# A two-helix minibinder against a bacterial carrier domain

The target was a bacterial carrier domain-containing protein, possibly a single domain of it: MTAPSADILRNDVDEIIRRIRPDFKGEIKDADRLREDIGLDSLHAMELLSAVTEKYELDVDIEEVQEVKTVGDVVNFLTTTMG

The starting binder was a 64-residue minibinder: MDKEEKIAELIDELIEAINGYEIYAKLLKSSSDDPESRRRYRKIMRFTEYLIDELADELEELAQ

Modelled complex:
């Protein structure tokens, strides 16, 4: 599978976050922390992981994403995994 | 973050994960004619189960 560009991945990630947290207001920024800034709890994080891995047909373990803390980290993880 | 604050954070995360697992387990039981949803629910439950195990291990290490 050819990896989408980082811009495309970021738009996809933003869309999924908005779906999981439709009440979130404000701009989503690369530096926003998923838990502390966006407000994703552990279930939200698993929903995000499930949605991105389903969309791009990825097979990842939760252990591989432990260091993913920000929106930008999600995009970087995706580019690395699909690259 | 000190040890007791980290333990409290891990307990909160563990409770969130267990509650999420139960939500999706109920959805799985009620989705008999929707194989795509059932696959998605099972995947989320597997991720959540792994997270629960990892959090429990981390708590055990901190609680020496």
């Amino acid at each position: 599978m050819t990896a989408p560009s980082a811009d495309i991945l970021r738009n996809d990630v933003d869309e999924i976050i908005r779906r999981i947290r439709p009440d979130f207001k404000g701009e989503i920024k690369d530096a926003d922390r998923l838990r502390e800034d966006i407000g994703l709890d552990s279930l939200h994080a698993m929903e995000l992981l499930s949605a991105v891995t389903e969309k791009y047909e990825l097979d990842v373990d939760i252990e591989e994403v432990q260091e993913v803390k920000t929106v930008g980290d999600v995009v970087n993880f995706l580019t690395t995994t699909m690259g | 973050m000190d040890k007791e604050e980290k333990i409290a954070e891990l307990i909160d995360e563990l409770i969130e994960a267990i509650n999420g697992y139960e939500i999706y387990a109920k959805l799985l039981k009620s989705s008999s004619d929707d194989p795509e949803s059932r696959r998605r629910y099972r995947k989320i439950m597997r991720f959540t189960e792994y997270l629960i195990d990892e959090l429990a291990d981390e708590l055990e290490e901190l609680a020496q």

The site was largely helical. At its center lay the nonpolar target residues M46 and L49, with L43 and I62 nearby. Target R35, D41 and S42 formed one polar border, and target S50 and T53 another. The binder's first helix presented E13, E16 and Y24 to this surface, while its second presented K43, I44, F47, Y50, L51 and E54.

All structures and effects on binding described here were computed, and are best read as plausible estimates that no experiment has checked. Each variant was made from the running best, initially the starting binder, and compared with it.

## The contacts around target L43 and M46

Variant Y24F was predicted to behave as a compromised binder. Y24, on the binder's first helix, had rested against target L43 and E47 and formed a hydrogen bond with E47. Phenylalanine keeps the ring but lacks the hydroxyl, and the variant could not be placed reliably on the target. The hydrogen bond may have helped to hold the starting arrangement, and tyrosine stayed.

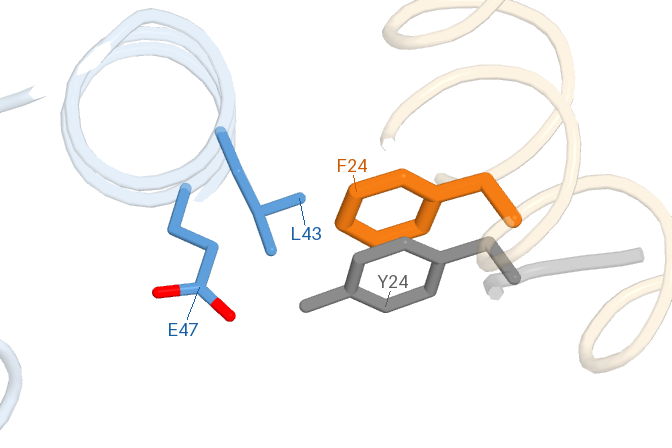
Y24F beside target L43 and E47, with the old side chain in gray, the new one in orange and target residues in blue. In every panel, a dashed line is a polar contact in that particular model; the description keeps to bonds found in a majority of the models.

In a word, the prediction for G20T was worse. Binder G20, in the first helix, had only grazed target L43, and with threonine there no dependable binding geometry emerged. A glycine can matter for the room it leaves, and a branched side chain may have obstructed the close approach of the two proteins.

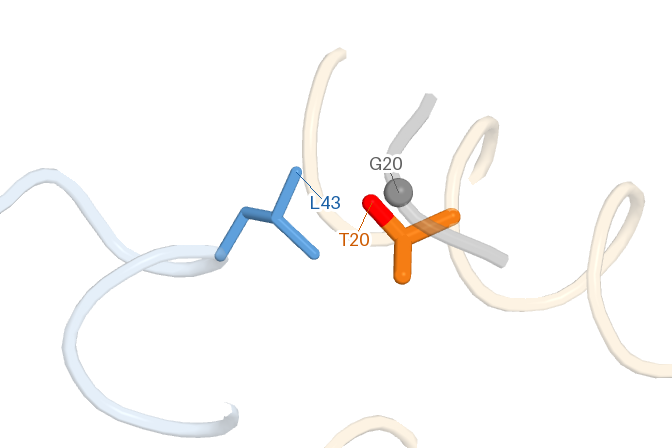
G20T beside target L43.

L51H in the binder was predicted to be on par with the running best. Leucine at this second-helix position lay against target M46, and histidine did the same. The flat imidazole ring apparently offered an adequate surface despite its greater polarity. With no clear gain, the mutation was not carried forward.

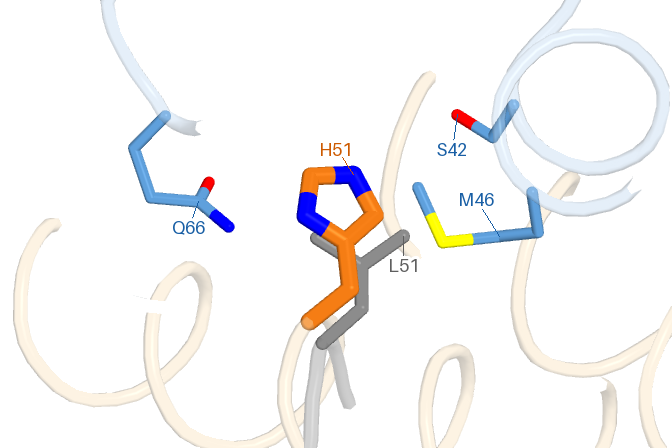
L51H with target S42, M46 and Q66.

## The polar border at target R35

With E13D, binding was expected to be poorer. E13, in the binder's first helix, had lain against target R35 and formed a salt bridge with it. Aspartate preserves the charge on a side chain one methylene shorter, yet the variant's placement was uncertain. Negative charge alone seemed insufficient, perhaps because reach also mattered in this arrangement.

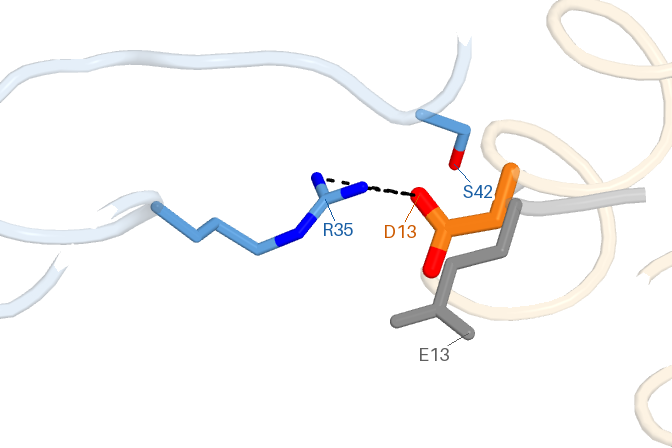
E13D with target R35 and S42.

Variant E16H was modelled as a weaker binder. One helical turn beyond E13, binder E16 had made a salt bridge with target R35 and hydrogen bonds to the side chain and backbone of target S42. It also touched the like-charged target D41. Histidine would relieve that repulsion but is a poor substitute for a carboxylate in such a network, which may explain why no well-defined complex was obtained.

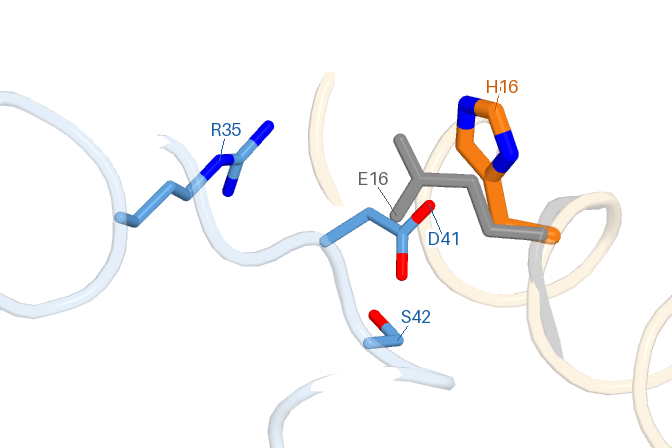
E16H with target R35, D41 and S42.

## The second helix against target S50 and T53

The computed verdict on K43W was, in short, worse. Binder K43 had donated a hydrogen bond to target T53, whereas the tryptophan variant had no trustworthy position on the target. A rigid, bulky indole probably could not reproduce a polar contact made from the tip of a flexible chain.

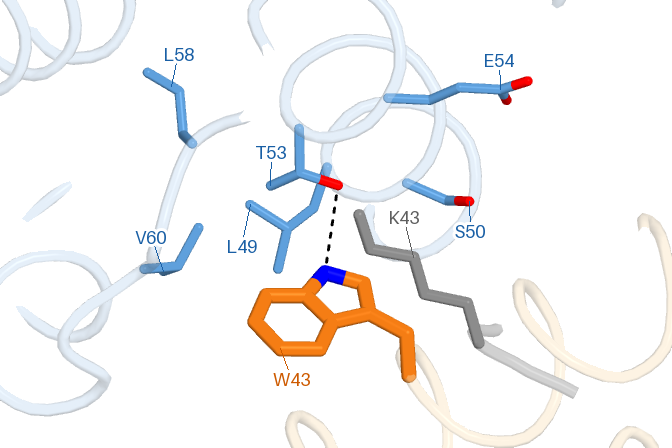
K43W with target L49, S50, T53, E54, L58 and V60.

I44V gave a binder predicted to be poorer than the running best. Binder I44 had fitted against target S50, and removing a single carbon was enough to leave the docking unresolved. Since valine is also nonpolar and branched, the result suggested that the extra length of isoleucine was needed to meet the target surface.

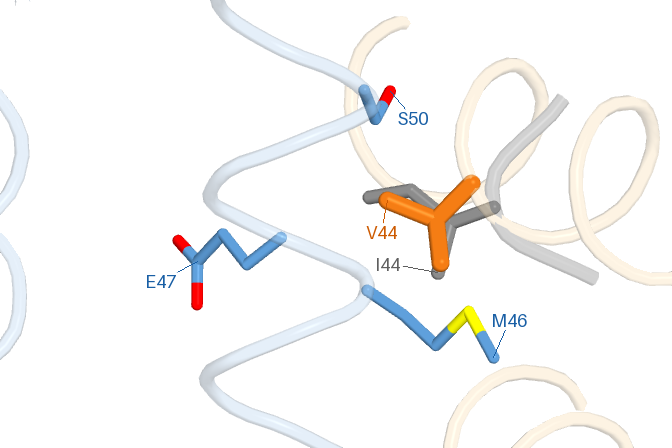
I44V with target M46, E47 and S50.

## The surroundings of target R35 and S42

When E13Q was made, predicted binding was poorer. Glutamine has the length of glutamate and can form hydrogen bonds, but it cannot preserve the salt bridge from binder position 13 to target R35. No reliable complex resulted. Taken with E13D, this suggested that the starting arrangement relied on charge and reach together.

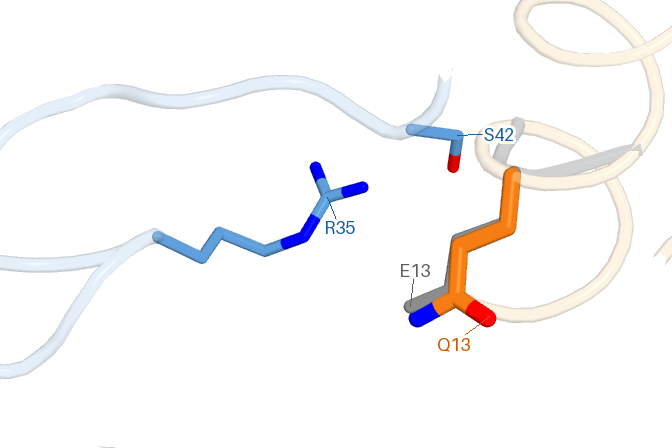
E13Q laid onto the earlier design's pose, with target R35 and S42.

Variant L51V behaved in the prediction as an impaired binder. Binder L51 had touched target M46, and with valine the mode of binding became uncertain. Leucine and the tolerated histidine both extend farther from the backbone than valine, so the shorter side chain may have failed to span the gap.

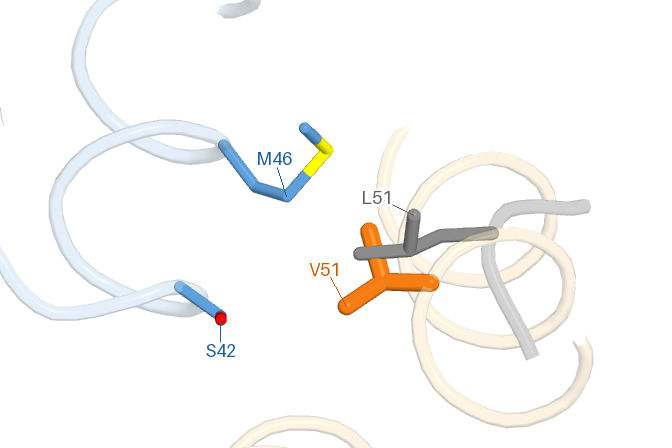
L51V with target S42 and M46.

One word summed up the forecast for D12F: worse. D12, on the binder's first helix, had made no consistent contact with the target, yet the phenylalanine variant could not be docked with any certainty. The contacts did not explain this result.

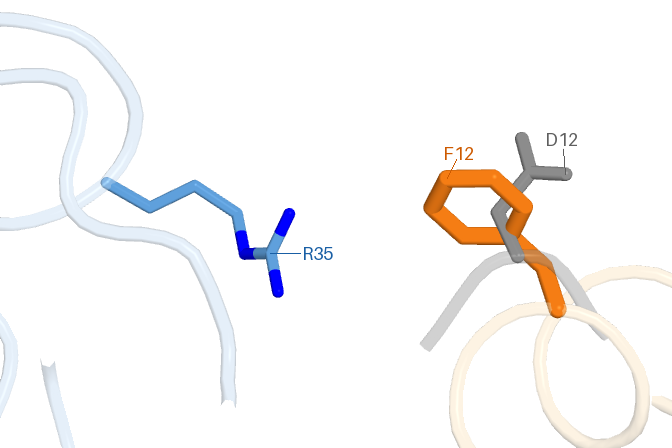
D12F with target R35.

E13Y in the binder was expected to fall short of the running best. Tyrosine removed the charge that had paired with target R35, and no convincing placement was found. Aromatic rings can stack against arginine, but like aspartate and glutamine, tyrosine apparently could not replace the long acidic side chain in this arrangement. The starting binder remained the running best.

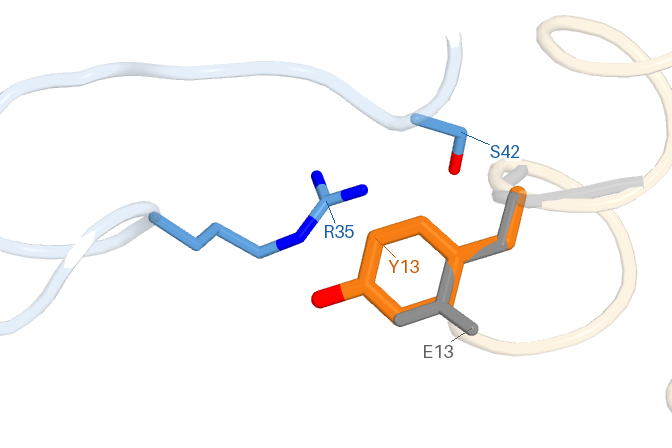
E13Y laid onto the earlier design's pose, with target R35 and S42.

## The nonpolar center at target M46

With T48G, binding was predicted to be better. T48, on the binder's second helix, had only brushed target M46, and glycine did likewise. The gains appeared at its neighbors: binder I44 now reached target M46, and binder F47 met target V60. Glycine usually costs a helix some stability, but here removing the side chain probably let the surrounding nonpolar residues settle closer to the target. T48G was carried forward.

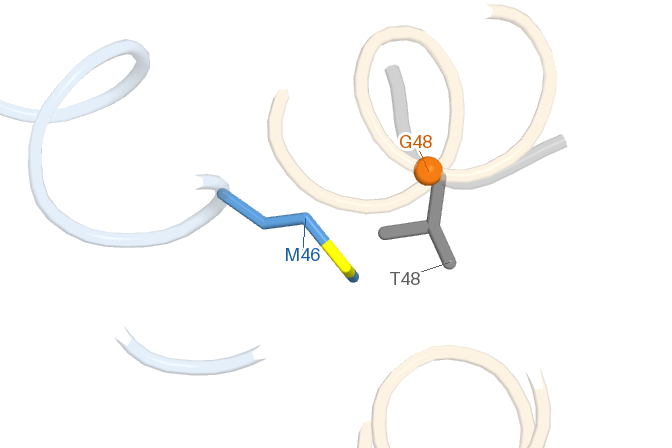
T48G beside target M46.

Variant I44W was computed to be a severely compromised binder. In the new running best, binder I44 fitted against both M46 and S50 of the target, while the tryptophan variant found no settled position. The indole was probably too large for this space. Together with the earlier valine result, this pointed to a narrow tolerance for size.

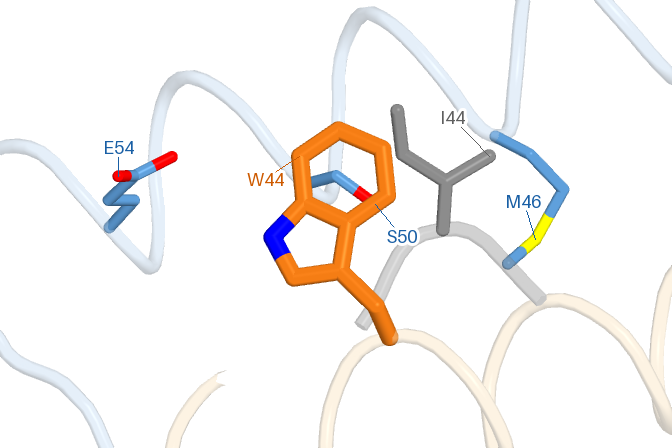
I44W with target M46, S50 and E54.

Put briefly, the prediction for Y24F, now made in the presence of T48G, was far better. Binder Y24 had still lain against target L43 and E47, hydrogen-bonded to the latter. With phenylalanine the binder shifted on the target, and the ring lay against target M46 and S50. The polar border rearranged as well. Binder E16 lost its salt bridge to target R35 and its hydrogen bonds to target S42, while binder E13 took up bonds to the side chain and backbone of S42 and came against target D41.

Loss of the hydroxyl plausibly freed the ring to join the methionine, a good partner for an aromatic surface. The same mutation had fared worse in the starting binder, and the two backgrounds differed only by T48G, so the room left by glycine may have made the shift possible. Y24F/T48G became the running best.

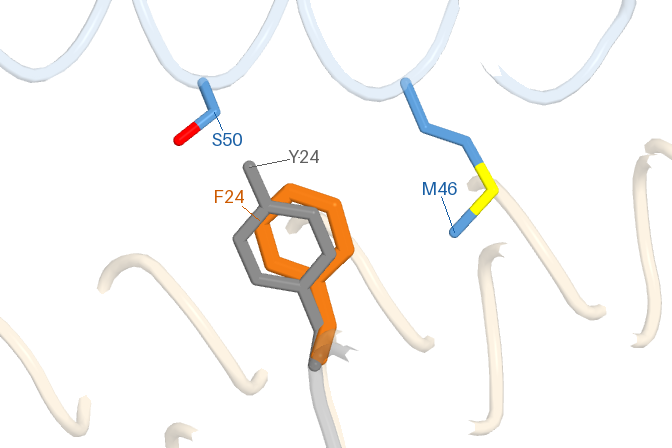
Y24F with target M46 and S50, the old binder laid onto the new pose.

## Both helices at target S42

L51Y in the binder was predicted to be far poorer than the running best. In the shifted complex, binder L51 rested on target S42, whereas tyrosine only skimmed target S42 and A45. A new hydrogen bond from binder R40 to target S50 did not make up the difference. The long phenolic side chain perhaps could not be seated here. A preference for intermediate size would also fit the histidine and valine results, although those came before the shift.

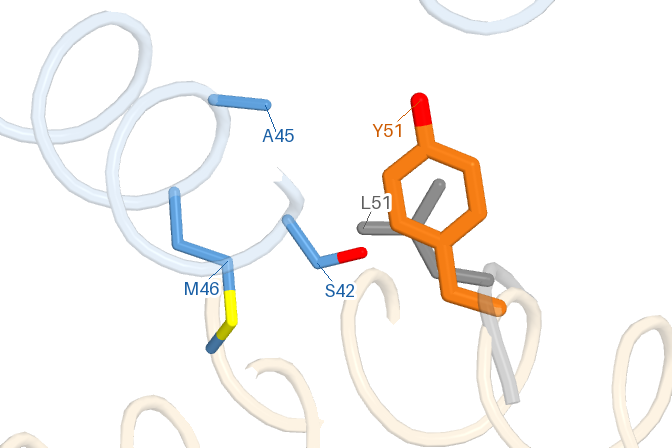
L51Y with target S42, A45 and M46.

When E13N was made, modelled binding improved. Asparagine gave up the contact and salt bridge that binder E13 had made with target R35. It stayed against target D41 and kept the hydrogen bonds to target S42, including one from its own backbone. Meanwhile binder E58, on the second helix, formed a salt bridge with target R35.

After the shift, the main role of binder position 13 seemed to be hydrogen bonding to the serine, which a short neutral amide could do without holding a negative charge beside target D41. The earlier replacements at this position belonged to the original arrangement and were not retested. E13N/Y24F/T48G became the running best.

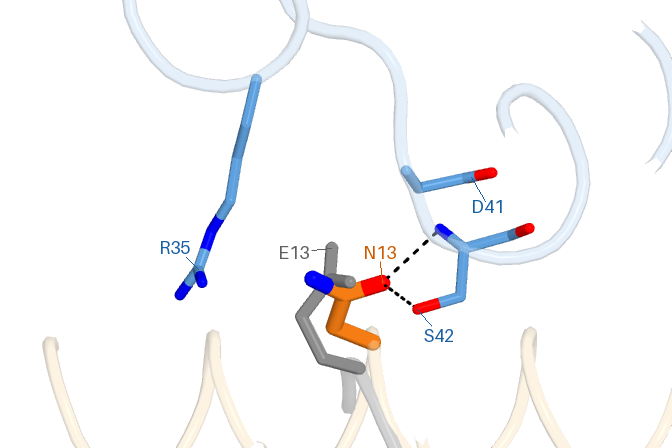
E13N with target R35, D41 and S42.

## Along the target surface from E54 to S42

Variant R40V was predicted to act as a weakened binder. R40, on the binder's second helix, had hydrogen-bonded to the backbone and side chain of target S50 and to target T53, while lying along target T53 and E54. Valine retained only the packing against T53. This polar border appeared to suit arginine's combination of a long stem and a hydrogen-bonding tip.

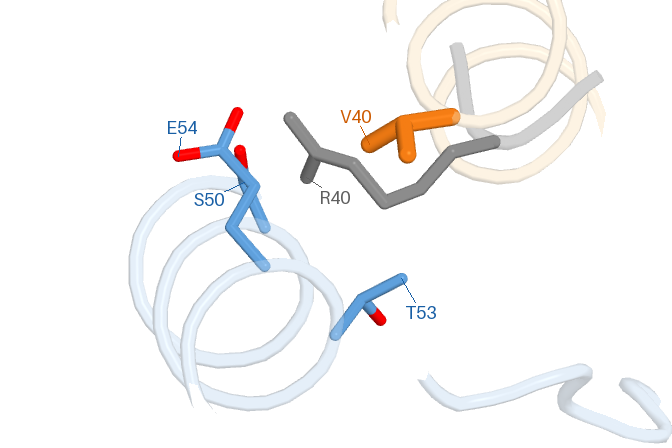
R40V with target S50, T53 and E54.

In short, the computed outcome of I44M was far worse. Binder I44 had by now been nestled against target M46, L49 and S50, and methionine kept L49 and S50 but lost M46. The disturbance spread: binder F24 parted from target S50, and binder R40 no longer lay along target T53 and E54. Isoleucine's compact, branched shape may have set a spacing that the flexible methionine could not maintain.

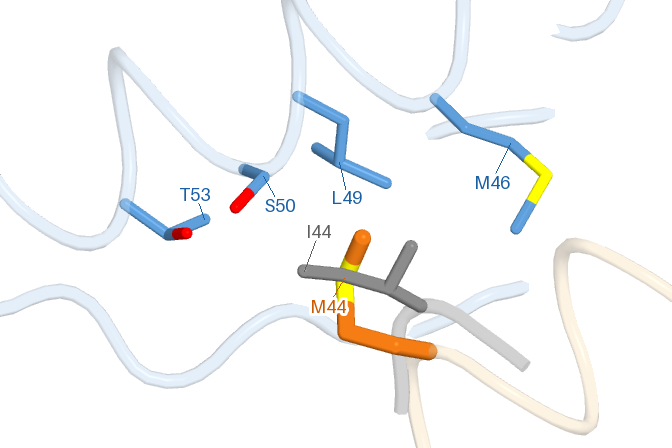
I44M with target M46, L49, S50 and T53.

A17T gave a binder expected to be far poorer than the running best. A17, in the binder's first helix, had made only glancing contact with target S42 and M46. Threonine pressed against S42 and hydrogen-bonded to it, and binder F47 gained contact with target I62, but binder N13 lost all its hydrogen bonds to S42. The new bond seemed to have displaced a more valuable network, and alanine was retained.

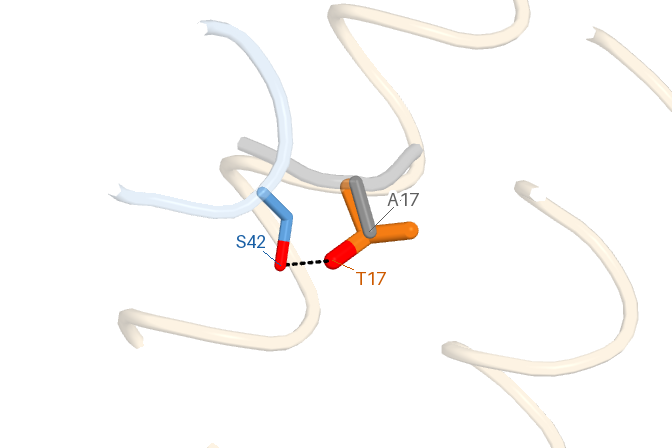
A17T beside target S42.

## The interface as a whole

The best design overall was E13N/Y24F/T48G, predicted to bind far better than the starting binder and with a confidently modelled interface: MDKEEKIAELIDNLIEAINGYEIFAKLLKSSSDDPESRRRYRKIMRFGEYLIDELADELEELAQ

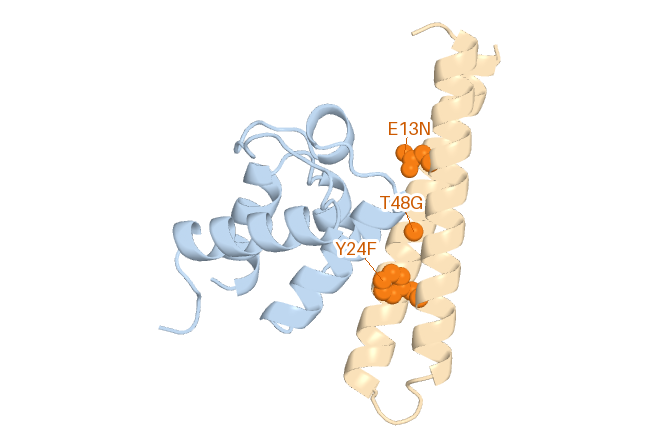
The final complex, with the target in pale blue, the binder in pale orange and the side chains that differ from the start as orange spheres.

The predictions favored a closely fitted nonpolar center built around target M46. Binder F24 supplied a ring without a hydroxyl, which helped only once G48 was present. Binder position 44 did best with isoleucine, ahead of smaller, larger and more flexible replacements. Binder F47, never varied, covered target A45, M46, L49 and V65, and binder position 51 suited a medium-sized residue such as leucine.

At the borders, the predictions favored a neutral hydrogen-bonding N13 on the binder opposite target D41 and S42, with binder E58 pairing with target R35. They also favored a long hydrogen-bond donor, binder R40, opposite target S50 and T53. Binder R39 and K43 added salt bridges to target D59.

They disfavored bulky aromatics at binder positions 12, 43, 44 and 51, threonine in place of the small A17 and G20, and histidine in place of E16, although positions 12, 16, 20 and 43 were tested only in the starting arrangement. Overall, the modelled target preferred a binder that left room for close packing around target M46 and kept its hydrogen bonds to target S42 undisturbed.